Substitutions in a nanobody against HrtA

The target was the putative hemin import ATP-binding protein HrtA from Bacillota: MEICRLVNVKKSYESGEEVTPIEQVSLIINSGDFICIEGPSGIGKSTLLYIIGGLLDATSGDIYIDGKNINTMTDKELTDIRGDKIGFIFQDSNLIQALTIEENLLFVQSMSCKKKDYTQIKYYLTRLGLWERRNYLPSEISGGQRRRAMVACALIKDPLLILADEPTNDLDEHWAKEVLSLLSEAVDNGKSVVLVTHNTHWAEKAHLRFDLSQGVLYRKI

The starting nanobody, numbered sequentially along its chain, was: QVQLQESGGGLVQAGSSLRLACAATGSFFSKKPMGWYRQAPGKQRGMVAIIKEDGRTLYADSVKGRFTISRDNAKNTVYLQMNSLKPEDTATYYCHAEEITIRAGLVLTTDYWGQGTQVTVSS

Folding the sequences together gives this model.
């Protein structure tokens, strides 16, 4: 089942000189796909994720989420679909500093039309070694613990598509493996993951691997 | 755009009080979590006090009972009343505001920091 499809997506910037980090990208993301997009830092991997996640508009091309072209949607329709269906693990922290870790998860869960499920909050915090720290503020825990809390925030709304921008940054090998295991479990349950990384060591979990080069995806596997 | 300007720092003797002020410019001050952080030489920046949008407050254990954070929405200003100051309170104090944006159903956060004001407590 198709979860997301990109058709000839392009992103150009003009700042004295035209820069096109995404020249032409077509990609089909099906249920149960674990996709890794590799390439050097600064090549456009995050730009592509931000376009899929709705944080950045494409210059041209079409994007379909759950079979619907986002170019034909109102801003409200788009927000509702992406809010319920897409989880995003950001490279930089997006934890709300004035809320505890538990409150951050409750806040993200409350933005969904789905019922609150505190059992899921306990599950993810336990799996990520944060349960005993659930009443701490983001400023009171380590960078690696904040990273793991961000992973929990992305997963807690039970998205169909998880977009992960360098999700193992700031993590030792043990926690990097646990994060990747959670992503693999989501894939095993019919979700889709798109992981971008410049570190090929962590790409081994992916079913499909691509290089992004000169604004185009090249399949590796 | 948010700009934060701290004032009220200085050199004082142990046991003294100071009141820090942080004036915010911009249209969104009254609905944002704000706080005070401090950084001593060679140390990481640490939370001192936070005041939430609903008025609830949080304090670091080292300052509980001595420091009070408050907000004056009419003046777009957050205050830190620091009583019974100790040499250990010596630091640069930074005002912080957090902007929370929901975009495409995702939470985005932006942190705004002031330039800092020095507090020095002599023994």
């Amino acid at each position: 089942m198709e979860i997301c499809r990109l058709v000839n997506v392009k992103k150009s910037y003009e700042s004295g000189e035209e820069v096109t980090p995404i020249e032409q990208v077509s990609l089909i993301i099906n249920s149960g796909d674990f996709i890794c997009i590799e390439g050097p830092s600064g090549i456009g991997k995050s730009t592509l994720l931000y376009i899929i996640g709705g944080l950045l508009d494409a210059t041209s091309g079409d994007i379909y989420i759950d079979g619907k072209n986002i170019n034909t949607m109102t801003d409200k329709e788009l927000t509702d679909i992406r809010g319920d269906k897409i989880g995003f693990i950001f490279q930089d922290s997006n934890l709300i500093q004035a809320l505890t870790i538990e409150e951050n998860l409750l806040f993200v869960q409350s933005m969904s039309c789905k019922k609150k499920d505190y059992t899921q909050i306990k599950y993810y915090l336990t799996r990520l070694g944060l349960w005993e720290r659930r009443n701490y503020l983001p400023s009171e825990i380590s960078g690696g613990q904040r990273r793991r809390a961000m992973v929990a925030c992305a997963l807690i709304k039970d998205p169909l598509l998880i977009l992960a921008d360098e999700p193992t940054n700031d993590l030792d090998e043990h926690w990097a493996k646990e994060v990747l295991s959670l992503l693999s479990e989501a894939v095993d349950n019919g979700k889709s993951v798109v992981l971008v990384t410049h570190n090929t060591h962590w790409a081994e979990k992916a079913h499909l691997r691509f290089d992004l080069s000169q604004g185009v995806l090249y399949r590796k596997i | 755009q948010v700009q934060l300007q701290e004032s009220g720092g200085g050199l004082v003797q142990a046991g003294s009080s100071l009141r820090l002020a942080c004036a915010a410019t911009g249209s969104f001050f009254s609905k944002k979590p704000m706080g005070w952080y401090r950084q001593a030489p060679g140390k990481q920046r640490g939370m001192v006090a936070i005041i939430k949008e609903d008025g609830r407050t949080l304090y670091a254990d080292s300052v509980k009972g001595r420091f009070t954070i408050s907000r004056d929405n009419a003046k777009n200003t957050v205050y830190l009343q620091m009583n019974s100051l100790k040499p250990e309170d010596t630091a640069t104090y930074y005002c912080h505001a957090e902007e929370i944006t929901i975009r495409a159903g995702l939470v985005l956060t932006t942190d705004y920091w002031g330039q800092g004001t020095q507090v020095t407590v002599s023994s």

All structures and binding outcomes described here come from computation, not experiment.

The first trial made A104D in the binder's CDR3, and the variant was predicted to bind far less tightly than the starting design. A104 had rested against the target's G54 and R82, whereas the variant could not be placed reliably. Burying a charge there was probably costly, even with an arginine nearby.

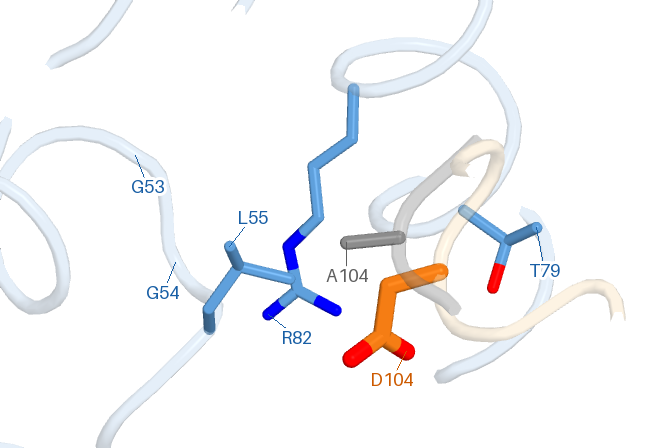
A104D near the target's G54, L55 and R82, with the old side chain gray, the new one orange and target residues blue. Throughout, dashed lines are the polar contacts of just the one model drawn; some don't hold up in repeat predictions, and the text doesn't count them.

With P33M in CDR1, predicted affinity fell sharply. The proline had touched the target's A98, and the methionine variant had no dependable pose. A long, flexible side chain may have fitted this spot poorly.

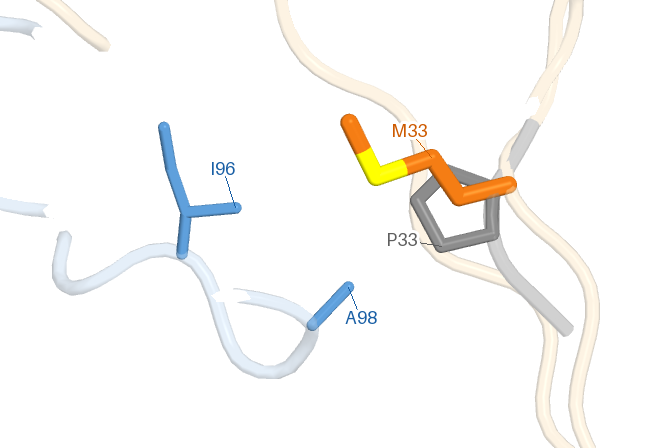
P33M beside the target's I96 and A98.

Adding L58F in CDR2 was expected to weaken binding. Leucine had lain against the target's L137, but with phenylalanine the complex became uncertain. The rigid ring may have been hard to accommodate.

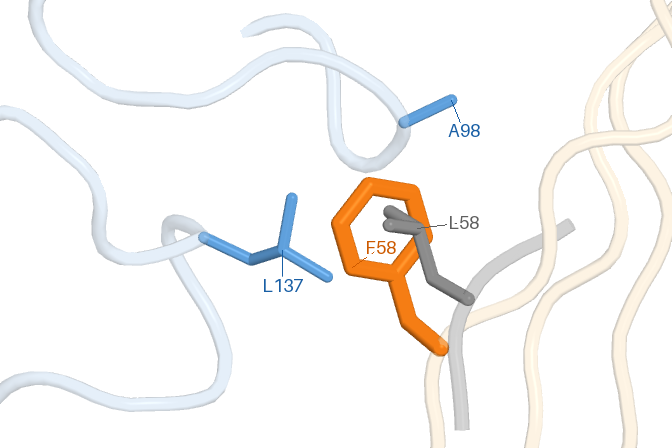
L58F with the target's A98 and L137.

The L108V variant, changed in CDR3, was predicted to bind much less tightly. L108 had covered the target's L55 and F90, and no clear binding mode emerged without it. Valine was probably too short to reach this hydrophobic patch.

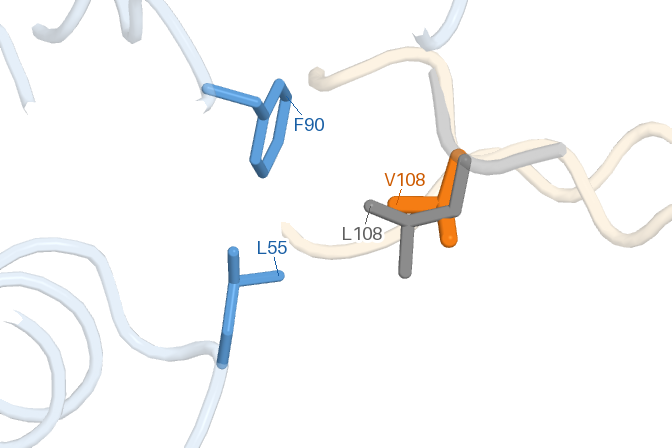
L108V next to the target's L55 and F90.

With R56N in CDR2, predicted affinity rose, and the variant became the best design so far. Neither residue made a lasting contact with the target, and the binder's L108 lost touch with the target's L55. The contacts did not explain the gain.

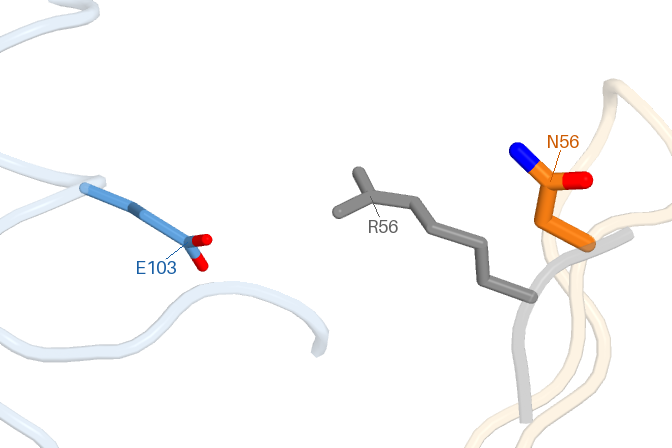
R56N and the target's E103.

Adding L58R together with I100V in CDR3 was expected to tighten binding, and both were kept. L58 had by then only grazed the target's A98. Arginine reached the target's L137, hydrogen-bonded to the backbone of N135 and formed a salt bridge with E140, while valine retained isoleucine's contact with the target's I96. The binder's K52 gained a hydrogen bond to the A98 backbone, and its I50 left that residue. Arginine plausibly suited this mixed hydrophobic and acidic surface, but the substitutions were not tested separately.

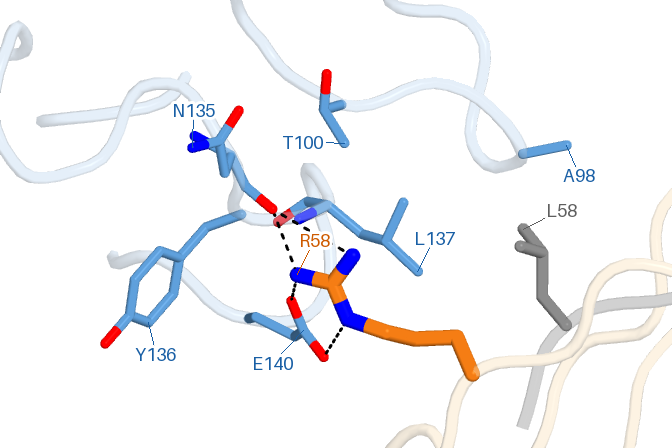
L58R among target residues including A98, N135, L137 and E140.

The A104L variant was predicted to bind more tightly than the best design so far and replaced it. Alanine had been touching only the target's R82, whereas leucine spread across G54, L55, D75 and L78. The binder's neighboring R103 also gained a salt bridge with the target's D75. Set beside A104D, this suggested a site with room for a larger side chain, preferably a nonpolar one.

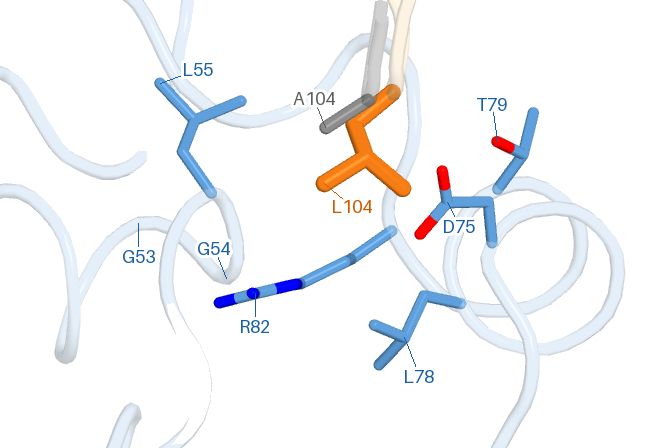
A104L with the target's G54, L55, D75, L78 and R82.

With I102F, R103L and G105H together in CDR3, predicted affinity dropped steeply. I102 had sat on the target's F107 and M111, R103 had bonded to its L55 backbone and D75, and the backbone of G105 had hydrogen-bonded to its K157. The variant yielded no trustworthy pose. Crowding or the loss of arginine's polar bonds could have been responsible, but no single substitution could be blamed.

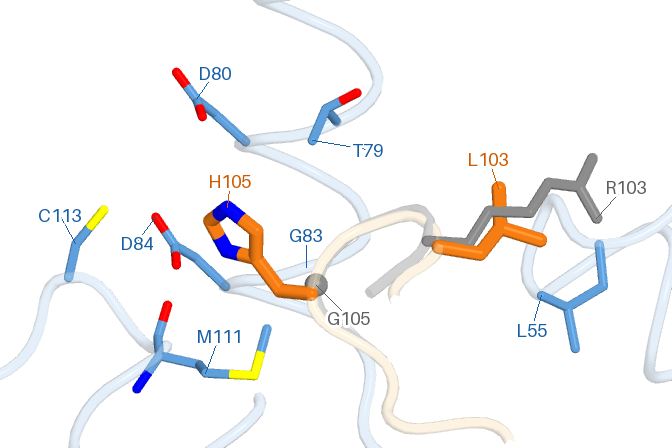
G105H and R103L near the target's L55, T79, G83 and M111.

Adding E98M, V100W and L104H in CDR3 was expected to make binding far weaker. Methionine still touched the target's I96 and Q97 but lost glutamate's hydrogen bonds to the backbone of Q97 and A98. Tryptophan, like valine, reached only I96. Histidine kept the target's L78 but left G54, L55 and D75 for T79, R82 and a backbone hydrogen bond with G83, and the binder's R103 lost its salt bridge. The missing polar anchors probably mattered, though the effects could not be separated.

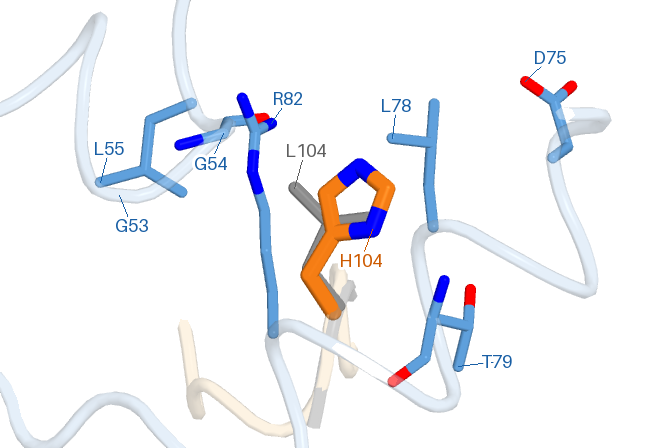
L104H with the target's G54, L55, D75, L78, T79 and R82.

The variant with K52L and E53N in CDR2 was predicted to bind about as well as the best design so far, and was not kept. K52 had been forming a salt bridge with the target's E103, while leucine only brushed A98. Position 53 made no stable contact either way. The binder's R58 moved from the target's N135, L137 and E140 to E103 and the A98 backbone, and framework residue M47 picked up L137. These exchanges may have canceled out.

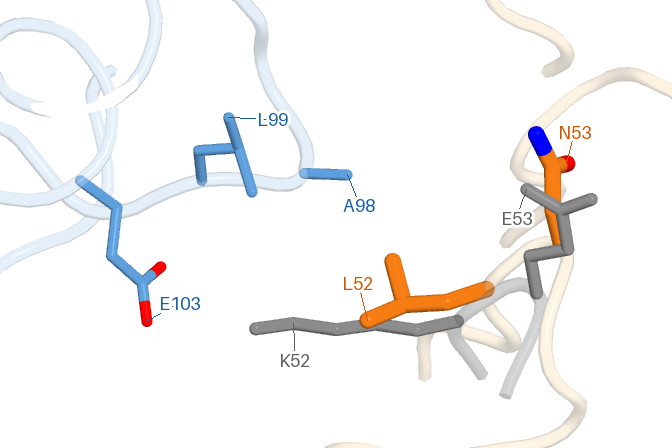
K52L and E53N beside the target's A98, L99 and E103.

With P33H, K52L and L108F, predicted affinity rose, and all three were carried forward. Histidine kept proline's contact with the target's A98, and L52 traded the E103 salt bridge for packing against the target's L99. The binder's R58 again switched to E103 and the A98 backbone, its M47 met L137, and its H96 lost the target's Q97. Phenylalanine covered both L55 and F90 of the target, where leucine had been reaching only F90. Fuller hydrophobic packing was a plausible explanation, although none of these substitutions was tried alone.

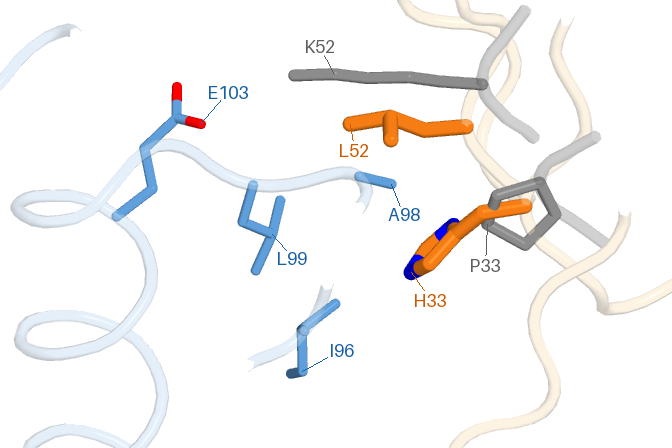
K52L and P33H with the target's I96, A98, L99 and E103.

Adding V100M and the reversion F108L was expected to weaken binding. Methionine reached the target's F107 as well as I96, but leucine gave up the target's L55. The binder's R103 lost its salt bridge, and its L104 slipped off L55 and D75. This supported a role for phenylalanine in seating the loop, though methionine could also have disturbed it.

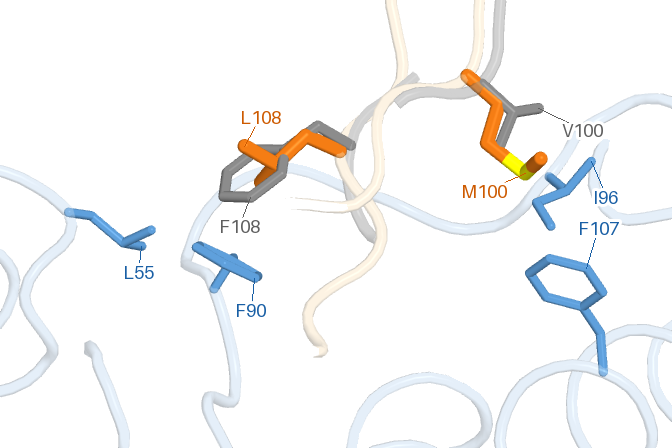
V100M and F108L near the target's L55, F90, I96 and F107.

The E98F variant was predicted to bind far less tightly than the best design so far. Glutamate had lain along the target's I96 and Q97 and hydrogen-bonded to the backbone of Q97 and A98, and the variant found no convincing pose. Like methionine earlier, phenylalanine could not make those bonds, which suggested that this exposed backbone needed a polar partner.

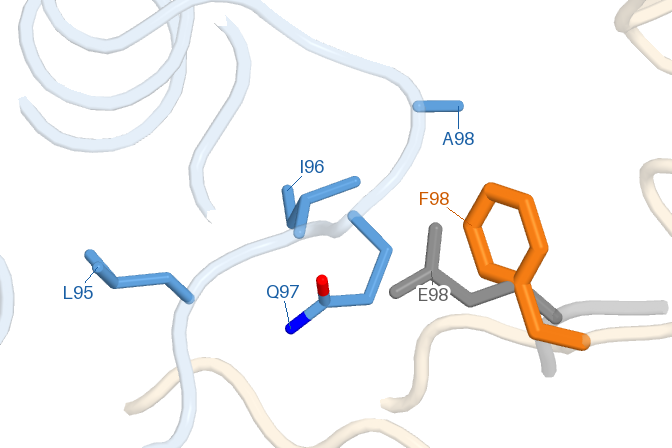
E98F along the target's L95, I96, Q97 and A98.

With V107L in CDR3, predicted affinity fell a long way. Leucine preserved valine's backbone hydrogen bond to the target's N94 and its packing against I96, F107 and M111. However, the binder's R103 lost its hold on the target's L55 and its salt bridge with D75. The extra bulk may have pushed the loop out of position.

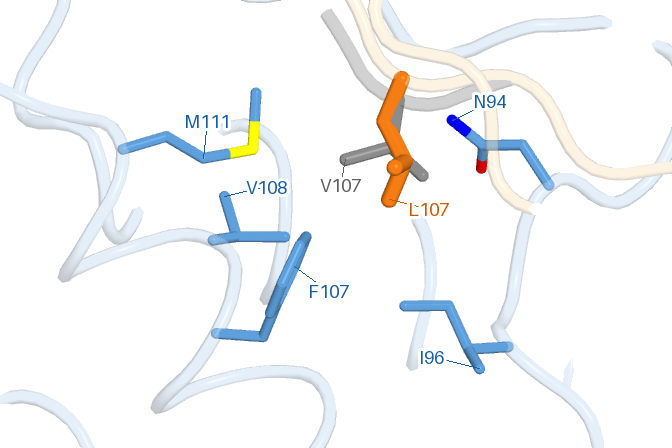
V107L among the target's N94, I96, F107, V108 and M111.

Adding V107A was expected to make binding weaker. The backbone bond to the target's N94 survived, but valine's contacts with I96, F107 and M111 vanished. The binder also lost the R103 salt bridge, L104's contact with the target's D75 and G105's bond to its K157. Alanine seemed to underfill a site that leucine had overfilled.

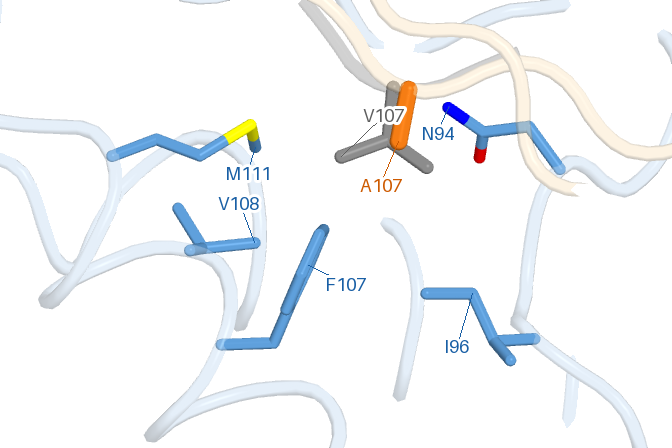
V107A with the target's N94, I96, F107, V108 and M111.

The variant with R58G and R103K was predicted to bind much less tightly. R58 had engaged the target's E103 and A98 backbone, and R103 its D75 and L55. The model could not settle on a pose for the variant. Glycine removed one side chain outright, and lysine kept the other's charge with less reach and fewer hydrogen-bond donors, so either could have contributed.

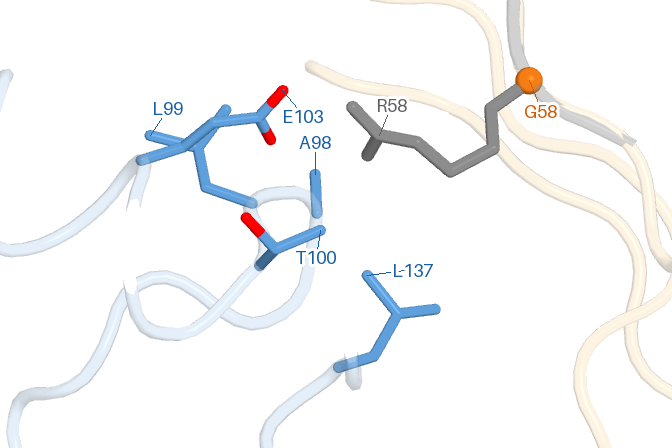
R58G, overlaid on the earlier design's pose, near the target's A98, E103 and L137.

The best design overall carried P33H, K52L, R56N, L58R, I100V, A104L and L108F. It had a confidently modeled interface and was predicted to bind far more tightly than the start. Its sequence was: QVQLQESGGGLVQAGSSLRLACAATGSFFSKKHMGWYRQAPGKQRGMVAIILEDGNTRYADSVKGRFTISRDNAKNTVYLQMNSLKPEDTATYYCHAEEVTIRLGLVFTTDYWGQGTQVTVSS

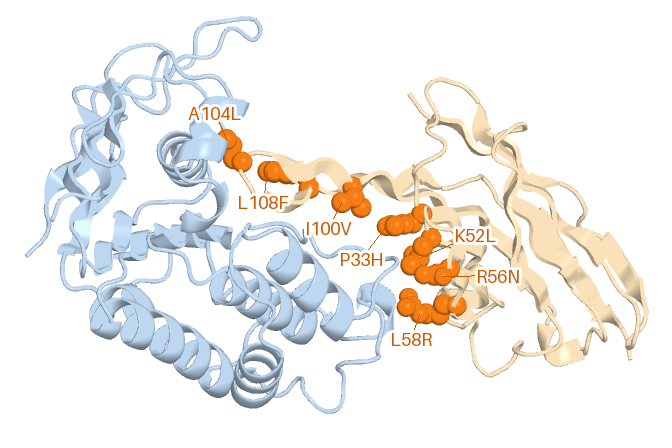
The final complex, with the target pale blue, the binder pale orange and side chains that differ from the start as orange spheres.

The predictions favored a closely fitted, largely hydrophobic CDR3. Leucine suited binder position 104, against the target's G54, L55, D75 and L78, while the binder's L106 and F108 covered the target's L55, F88 and F90. On the target's I96, F107 and M111, binder position 107 preferred valine to a larger or smaller side chain, flanked by the binder's V100 and I102.

The favored designs also kept polar anchors: binder E98 on the target's Q97 and A98 backbone, R103 on its D75 and L55 backbone, and R58 on its E103 and A98 backbone. The binder's backbone at G105 and V107 bonded to the target's K157 and N94. Binder H33, L52, M47 and I50 completed the interface on the target's A98, L99 and L137.

The predictions argued against aspartate at binder position 104, methionine at 33, phenylalanine at 58, valine at 108, a nonpolar residue at 98 and resizing at 107. They also disfavored replacing R103, although that was tested only alongside other substitutions.